Scientist: The surface this binder is modelled to cover takes in a helix, a neighbouring strand and several loops of a MORN repeat variant from Bacteroidota. The design is a 74-residue helical minibinder.

The target sequence is: MESFLLKGENGYIKVELEQVFDFPNGTSHWGGYDVKTNIEIKSGNFKVNSSFYTSTGEIYLFYNSLKEKNNLLSGQVFYKNHEENTLITLTYDDLGHIVVEGTFSEENQFSNNLDFEFHTDQSYIKYTIKELETIVNKYGGMTGIKDK

The starting binder, our first template, is: MSEADKLLLEFLRELRRINRGIKGEEHLEEAERRMEEAREEALREAEDEYKELVEYIYSLAMDQYDIFKDKLRQ

Here is the predicted structure of the unmutated complex.
């Protein structure tokens, strides 16, 4: 089971690919393959243990953006899944420190939301990039693995 | 990286660069025009099976554009 972890000093986001649908022949409208995830978020005294839907294409776009900005040590990286209930922003500061913030909304009959924030740095993010790279190597990019 | 993935990533990077150039309301019309021109070029270059992905990437950039437009007009 593939996963990636955005870890910091007082918080984390862990995303596990619980099920990748129709791999390798049935690609997602959102790029790559449709995915059901398990997500765990900790921020201060708050914790989420839930699920959301994404695609390996959305993960691929996140990976490429994170790799680029981490190499520059500046700018912002955005992740948003197609159902728009999981949003993550990483913002690099002048010293190479990173603020991770965003929102998570439940997809059930309850209107529960978490706005989260925690801090990290490039020493943590390098491992996240390696984990994302493993996902991308297995599932390919926006066109999946069936392109050449 | 496939040639299709390279095209899609380069398209996304170009759209983001155009959006970053929006500094005031006077830049909105030109930015929108340039993003539409980039979309048309990407559609011409993309194989038919990837044109929906071109449109999806365009929609991501337009979400960002709409946020900038709303902030500038408040």

Colleague: All the structures and binding effects here are computed, and would take experiments to confirm.

Scientist: True or false: M1I, in the loop at the binder's tip, would favor binding. The template has no reliable placement on the target, so Met1's contacts are unknown.

Colleague: False; it is predicted to disfavor binding. The mutant can't be placed reliably either, so there are no contacts to explain why.

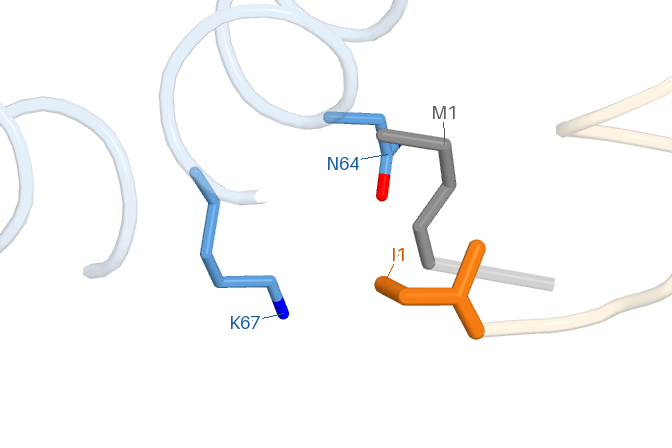
M1I near target Asn64 and Lys67, with the old binder laid onto the new pose; the old side chain is gray, the new one orange and target residues blue. These views use one predicted model apiece and draw its polar contacts as dashes; the discussion ignores those that don't recur across predictions.

Scientist: How does D5M, in helix 1, alter recognition of the target? Asp5 likewise has no assignable partners.

Colleague: Predicted recognition worsens. The binding position remains uncertain, leaving the cause open, and the template keeps its aspartate.

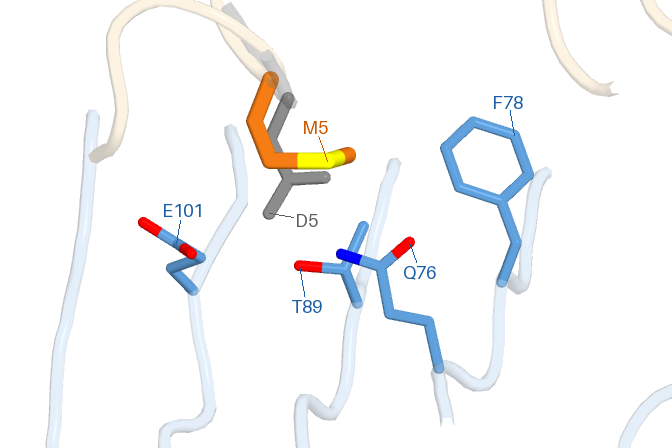
D5M near target Gln76, Phe78, Thr89 and Glu101, with the old binder laid onto the new pose.

Scientist: Give a verdict on E52H, in helix 3, where Glu52's contacts are also unknown: tighter, looser or the same?

Colleague: Much tighter, by prediction, and this mutant becomes the template. The binder now has a defined position, with His52 resting against target His29 and hydrogen-bonding to its backbone. A ring that can both pack and donate a hydrogen bond probably suits this loop better than a carboxylate.

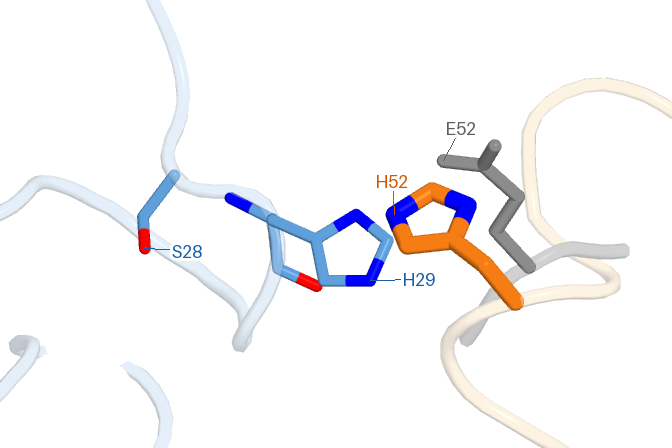
E52H beside target Ser28 and His29.

Scientist: Does R16L+L53K reduce the binder's hold? In helix 1, Arg16 hydrogen-bonds to target Ser65; in helix 3, Leu53 lies against target Trp30 and Met142.

Colleague: Yes, the modelled hold is greatly reduced. Leu16 touches Ser65 without the hydrogen bond, and Lys53 meets target Gly31 and Met142 but leaves Trp30. A charge in that greasy patch is a plausible cost, though the two effects can't be separated.

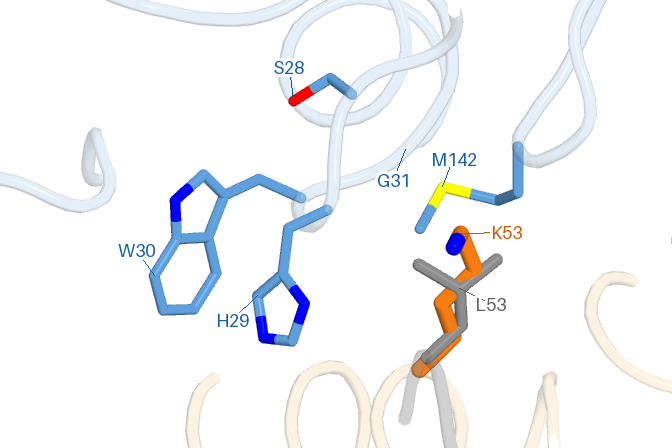
L53K among target His29, Trp30, Gly31 and Met142.

Scientist: True or false: H52T+Q64V would favor binding. Both are in helix 3, where His52 engages target His29 and Gln64 leans on target Phe78.

Colleague: False; it is expected to disfavor binding strongly. The binder no longer settles in a clear position. Losing the histidine is the natural suspect, given its earlier effect, but Val64 may contribute.

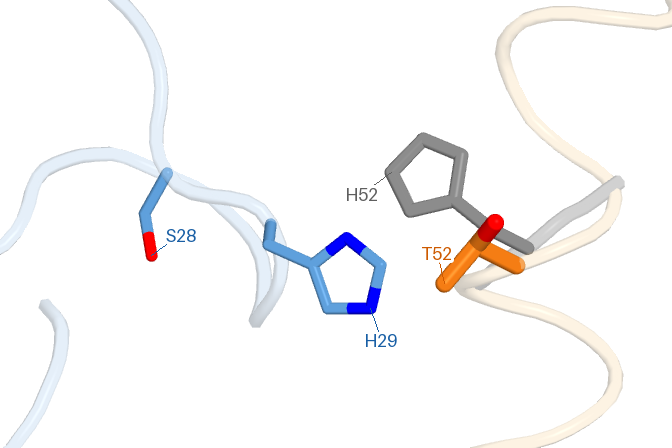
H52T beside target Ser28 and His29.

Scientist: How does Y56H alter recognition? From helix 3, Tyr56 contacts target Trp30, Glu58 and His82, and hydrogen-bonds to Glu58.

Colleague: Computed recognition worsens sharply. His56 keeps Trp30 and the bond to Glu58 but loses His82. The hydrogen bond alone seems insufficient; tyrosine's longer reach probably matters for filling this site.

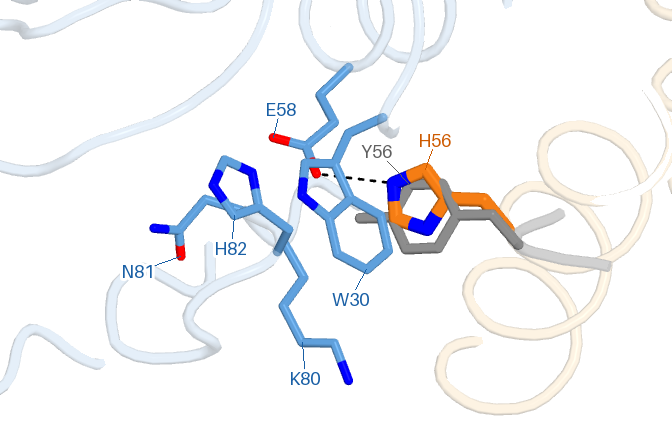
Y56H among target Trp30, Glu58 and His82.

Scientist: Tighter, looser or the same for R16E? It reverses the charge of Arg16, the partner of target Ser65.

Colleague: Tighter in the prediction, so it joins the template. Glu16 keeps the Ser65 hydrogen bond and forms a salt bridge with target Lys69, which apparently outweighs having the target's negative Glu68 nearby. Binder Asp5, Ile67 and Phe68 also gain contacts with target Met142, Phe78 and Gln76, respectively.

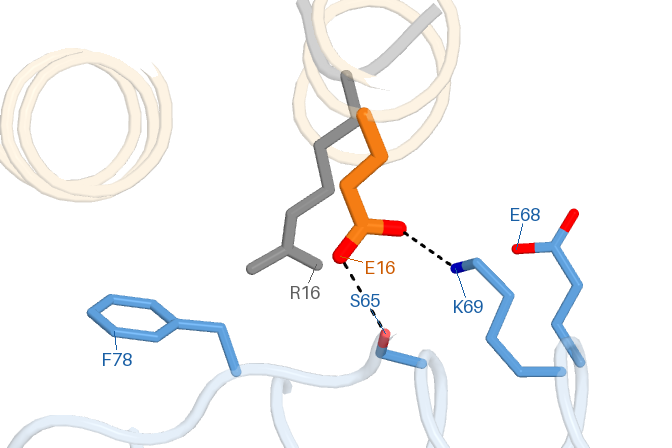
R16E near target Ser65, Glu68 and Lys69.

Scientist: Does L60F weaken the hold? The binder's Leu60, in helix 3, rests on target Lys80.

Colleague: Yes, the predicted hold is reduced. Phe60 keeps Lys80 and adds target Phe78, so the contacts don't explain the decline. Touching more of the target need not mean a better fit.

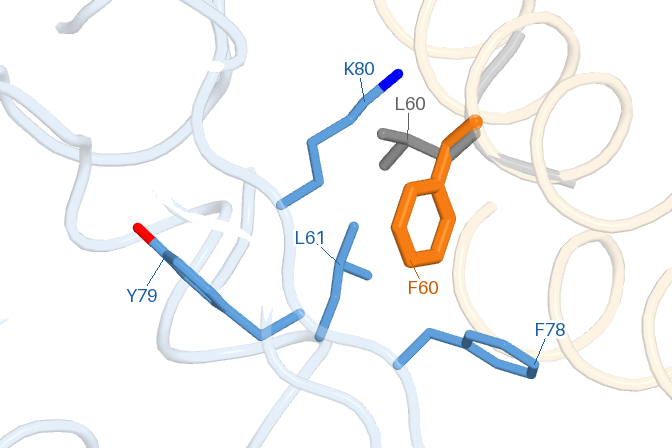
L60F near target Phe78 and Lys80.

Scientist: True or false: A4L+L8R, in helix 1, would favor binding. Ala4 only grazes target Thr143, while Leu8 sits against target Met142.

Colleague: False; modelled binding is far worse. The binder shifts, with Leu4 taking Met142 and Arg8 lying against target Leu61 and Asn64. Binder Ser2 and Asp5 lose hydrogen bonds to the target's Met142 and Thr143 loop. That disturbance may be the cost, and either substitution could cause it.

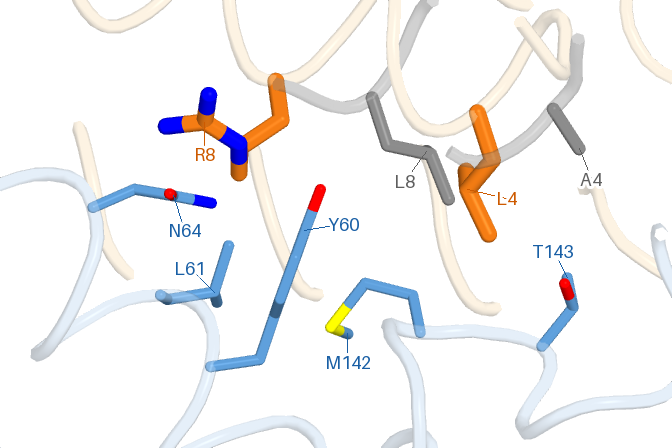
A4L+L8R among target Leu61, Asn64, Met142 and Thr143.

Scientist: What does F68L do to recognition? Phe68, late in the binder's helix 3, touches target Gln76.

Colleague: Predicted recognition is essentially unchanged. Leu68 hardly reaches Gln76, suggesting that this contact contributes little. The template keeps Phe68.

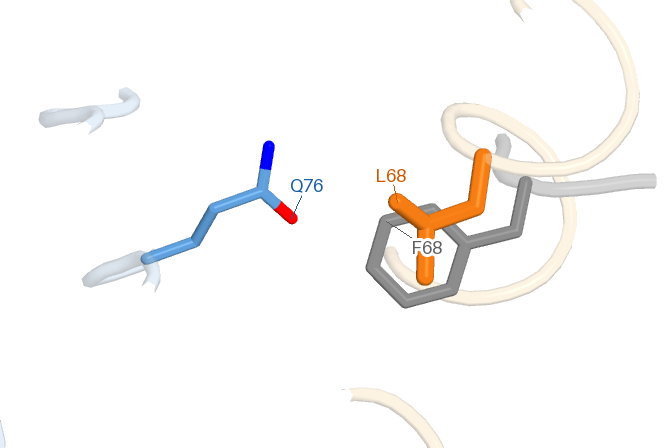
F68L beside target Gln76.

Scientist: Your verdict on E16S+F68R? Binder Glu16 bonds with target Ser65 and Lys69, and binder Phe68 has that Gln76 contact.

Colleague: Looser, as modelled. Ser16 hydrogen-bonds to Lys69 but gives up the salt bridge and Ser65, while Arg68 just brushes Gln76. Since position 68 tolerates leucine, I suspect the missing glutamate, although arginine could carry its own penalty.

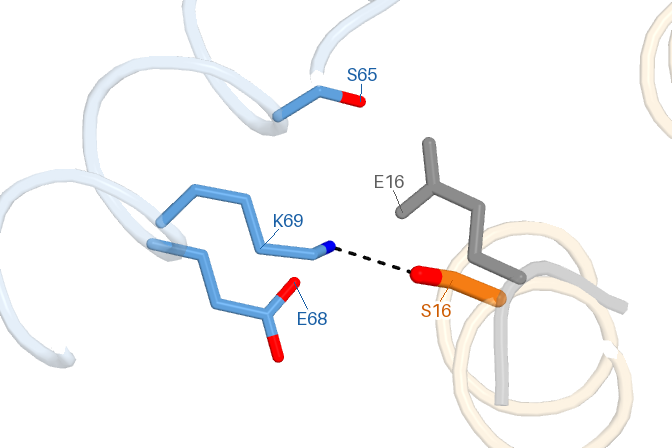
E16S near target Ser65, Glu68 and Lys69.

Scientist: Does L9Q reduce the hold? Leu9, in helix 1, nestles against target Tyr60 and Asn64.

Colleague: Yes, the expected hold is reduced. Gln9 still touches Asn64, but trades packing on Tyr60 for a hydrogen bond to it. A polar amide must shed water to bind, and that bond may not repay the cost or replace the hydrophobic contact.

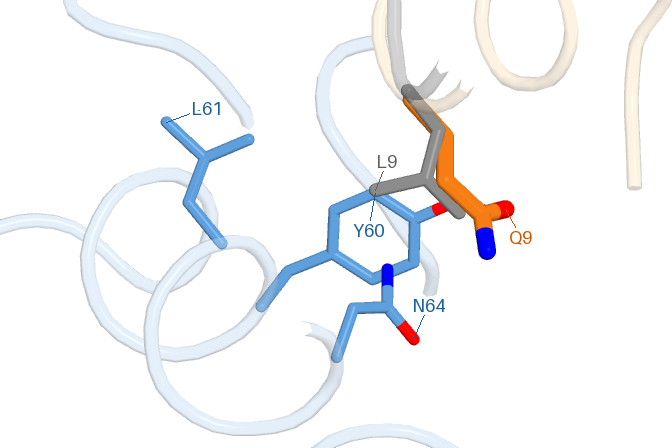
L9Q near target Tyr60, Leu61 and Asn64.

Scientist: True or false: D5K would favor binding. In this template, Asp5 lies against target Gly141 and Met142 and hydrogen-bonds to the backbone of Met142 and Thr143.

Colleague: False; it is predicted to disfavor binding heavily. Lys5 touches target Asp147 instead, and binder Ser2, Leu8 and Leu9 lose contacts too. Aspartate can accept hydrogen bonds from backbone amides, which likely secures this end of helix 1. Lysine can't, and the earlier methionine is poorly suited to it.

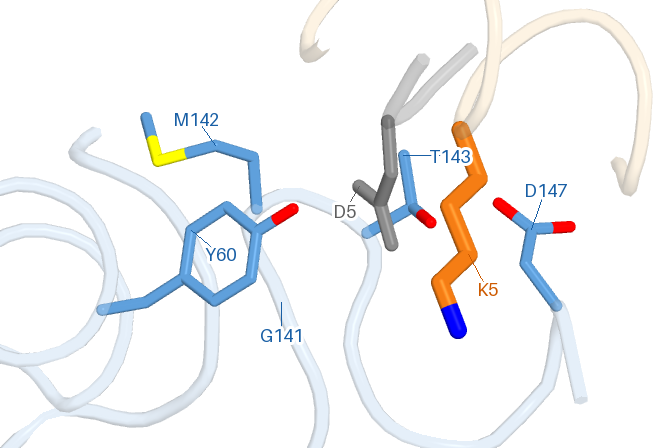
D5K near target Gly141, Met142, Thr143 and Asp147.

Scientist: How does I57V alter recognition? Ile57, in helix 3, meets target Leu61.

Colleague: Computed recognition stays about the same. The shorter valine only skims Leu61, so the missing methyl group appears dispensable. Ile57 stays in the template.

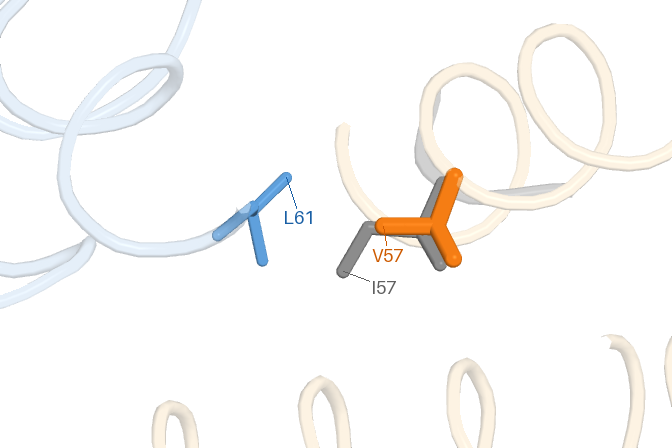
I57V beside target Leu61.

Scientist: Tighter, looser or the same for L12F+R13Q, in helix 1? Leu12 rests on target Leu61, and Arg13 has only glancing contact with target Asn64 and Glu68.

Colleague: Tighter, by prediction, and both substitutions enter the template. Phe12 stays on Leu61, Gln13 has no consistent partner, and binder Ile57 switches from Leu61 to target Met142. The larger ring may cover Leu61 better, or removing the arginine may help; neither is tested alone.

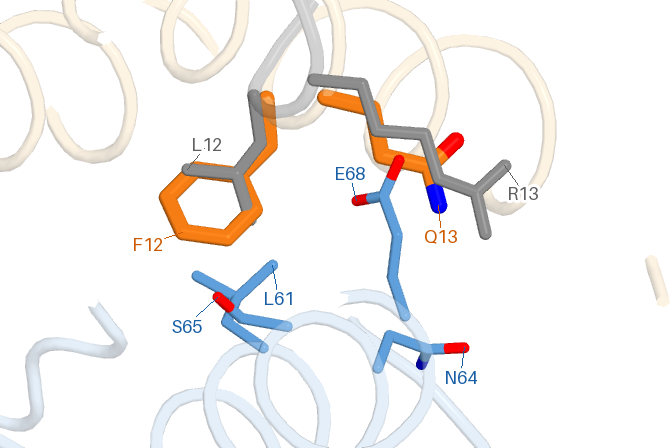
L12F+R13Q near target Leu61, Asn64, Ser65 and Glu68.

Scientist: Does Q64L+F68L loosen the hold? Binder Gln64 and Phe68 now both lean on target Phe78.

Colleague: No, the modelled hold is about the same, and the template stands. Leu64 keeps Phe78, while Leu68 settles against target Gln76. This end of helix 3 seems to accept more than one packing arrangement.

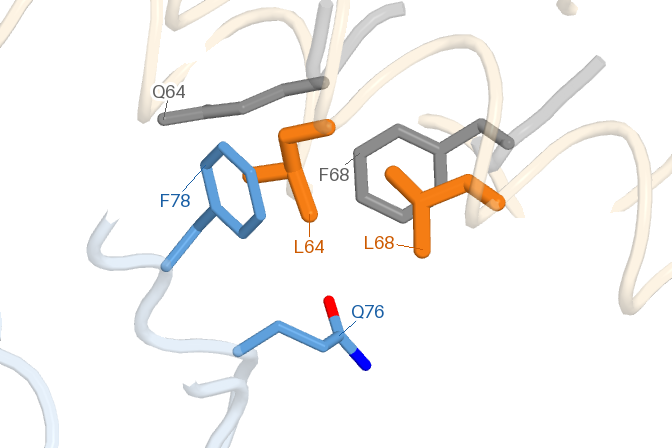
Q64L+F68L beside target Gln76 and Phe78.

Scientist: True or false: E16I would favor binding. Glu16 bonds with target Ser65 and Lys69, but sits near the like-charged target Glu68.

Colleague: False; predicted binding falls steeply. Ile16 makes neither bond and scarcely reaches Lys69, and binder Phe68 comes off target Phe78. This single substitution supports the idea that glutamate's polar interactions are worth more than relief from Glu68.

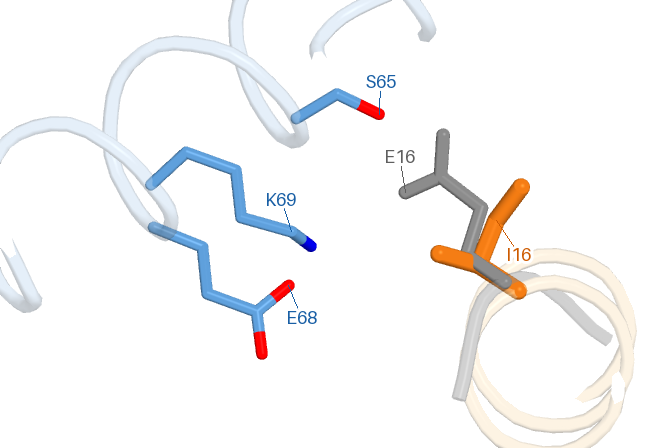
E16I near target Ser65, Glu68 and Lys69.

Scientist: How does Y50W affect recognition? Tyr50, early in helix 3, lies on target Thr143 and hydrogen-bonds to target Asp147.

Colleague: Modelled recognition is effectively unchanged, so Tyr50 stays. Trp50 keeps Thr143 without bonding to Asp147. Either that bond matters little or the larger ring compensates.

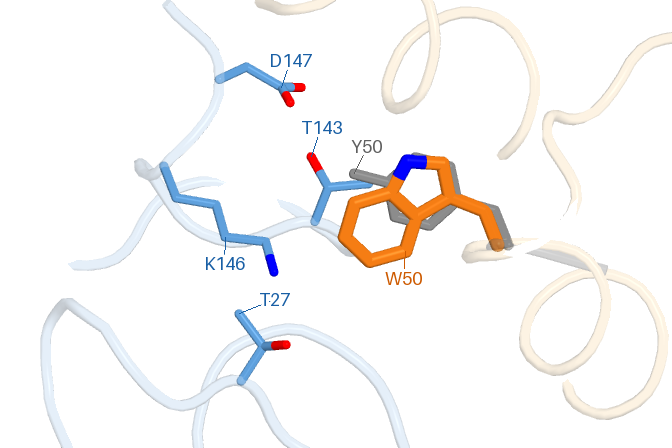
Y50W near target Thr143, Lys146 and Asp147.

Scientist: Give a verdict on R20Q. Arg20, in helix 1, puts its positive charge close to target Lys69.

Colleague: About the same, as computed, and it isn't carried forward. Gln20 removes the like-charge pairing, touches target Gln76 and hydrogen-bonds to its backbone. That looks helpful, so the contacts don't explain the absence of a gain.

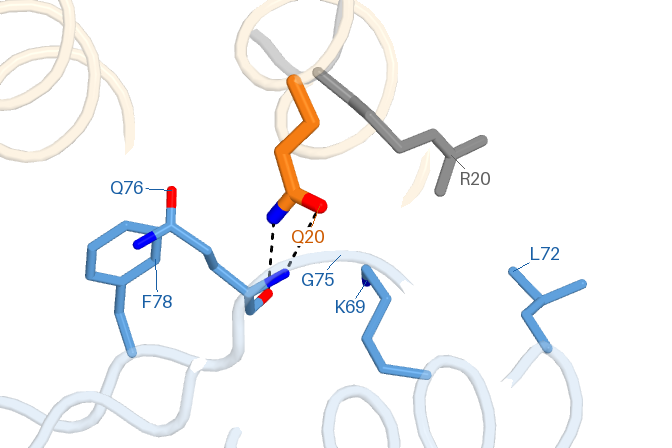
R20Q near target Lys69, Leu72 and Gln76.

Scientist: Which design is best overall?

Colleague: The one carrying L12F+R13Q+R16E+E52H. It is predicted to bind far better than the start, with a confidently modelled interface.

Its sequence is: MSEADKLLLEFFQELERINRGIKGEEHLEEAERRMEEAREEALREAEDEYKHLVEYIYSLAMDQYDIFKDKLRQ

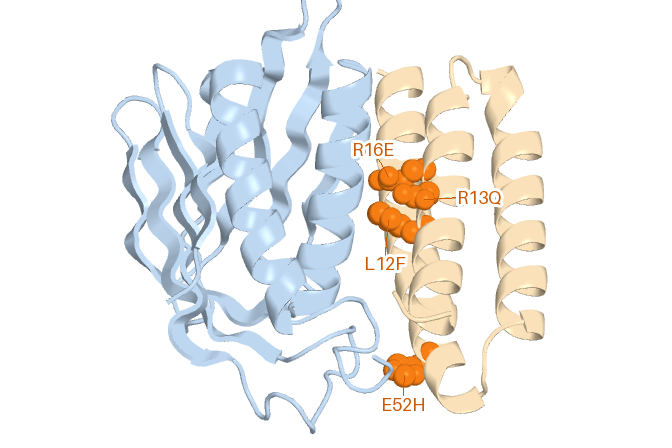
The whole final complex, with the target pale blue, the binder pale orange and side chains that differ from the start as orange spheres.

Scientist: So what does this target want from a binder?

Colleague: The predictions favor two helices that combine hydrophobic packing with well-placed polar groups. On binder helix 1, that means aspartate at 5 for the backbone of target Met142 and Thr143, and glutamate at 16 for target Ser65 and Lys69. Between them, nonpolar Leu8, Leu9 and Phe12 cover target Met142, Tyr60 and Leu61, though the phenylalanine's benefit is seen only together with Gln13.

On helix 3, they favor histidine at 52 against target His29, tyrosine at 56 spanning target Trp30, Glu58 and His82, and probably leucine at 53 on target Trp30 and Met142. Binder positions 20, 50, 57, 64 and 68 allow some variation.

The predictions argue against lysine or methionine at binder position 5, glutamine at 9, isoleucine at 16, a smaller ring at 56 and phenylalanine at 60. Positive charges at 8 and 53 also look unfavorable, though that evidence comes only from paired substitutions.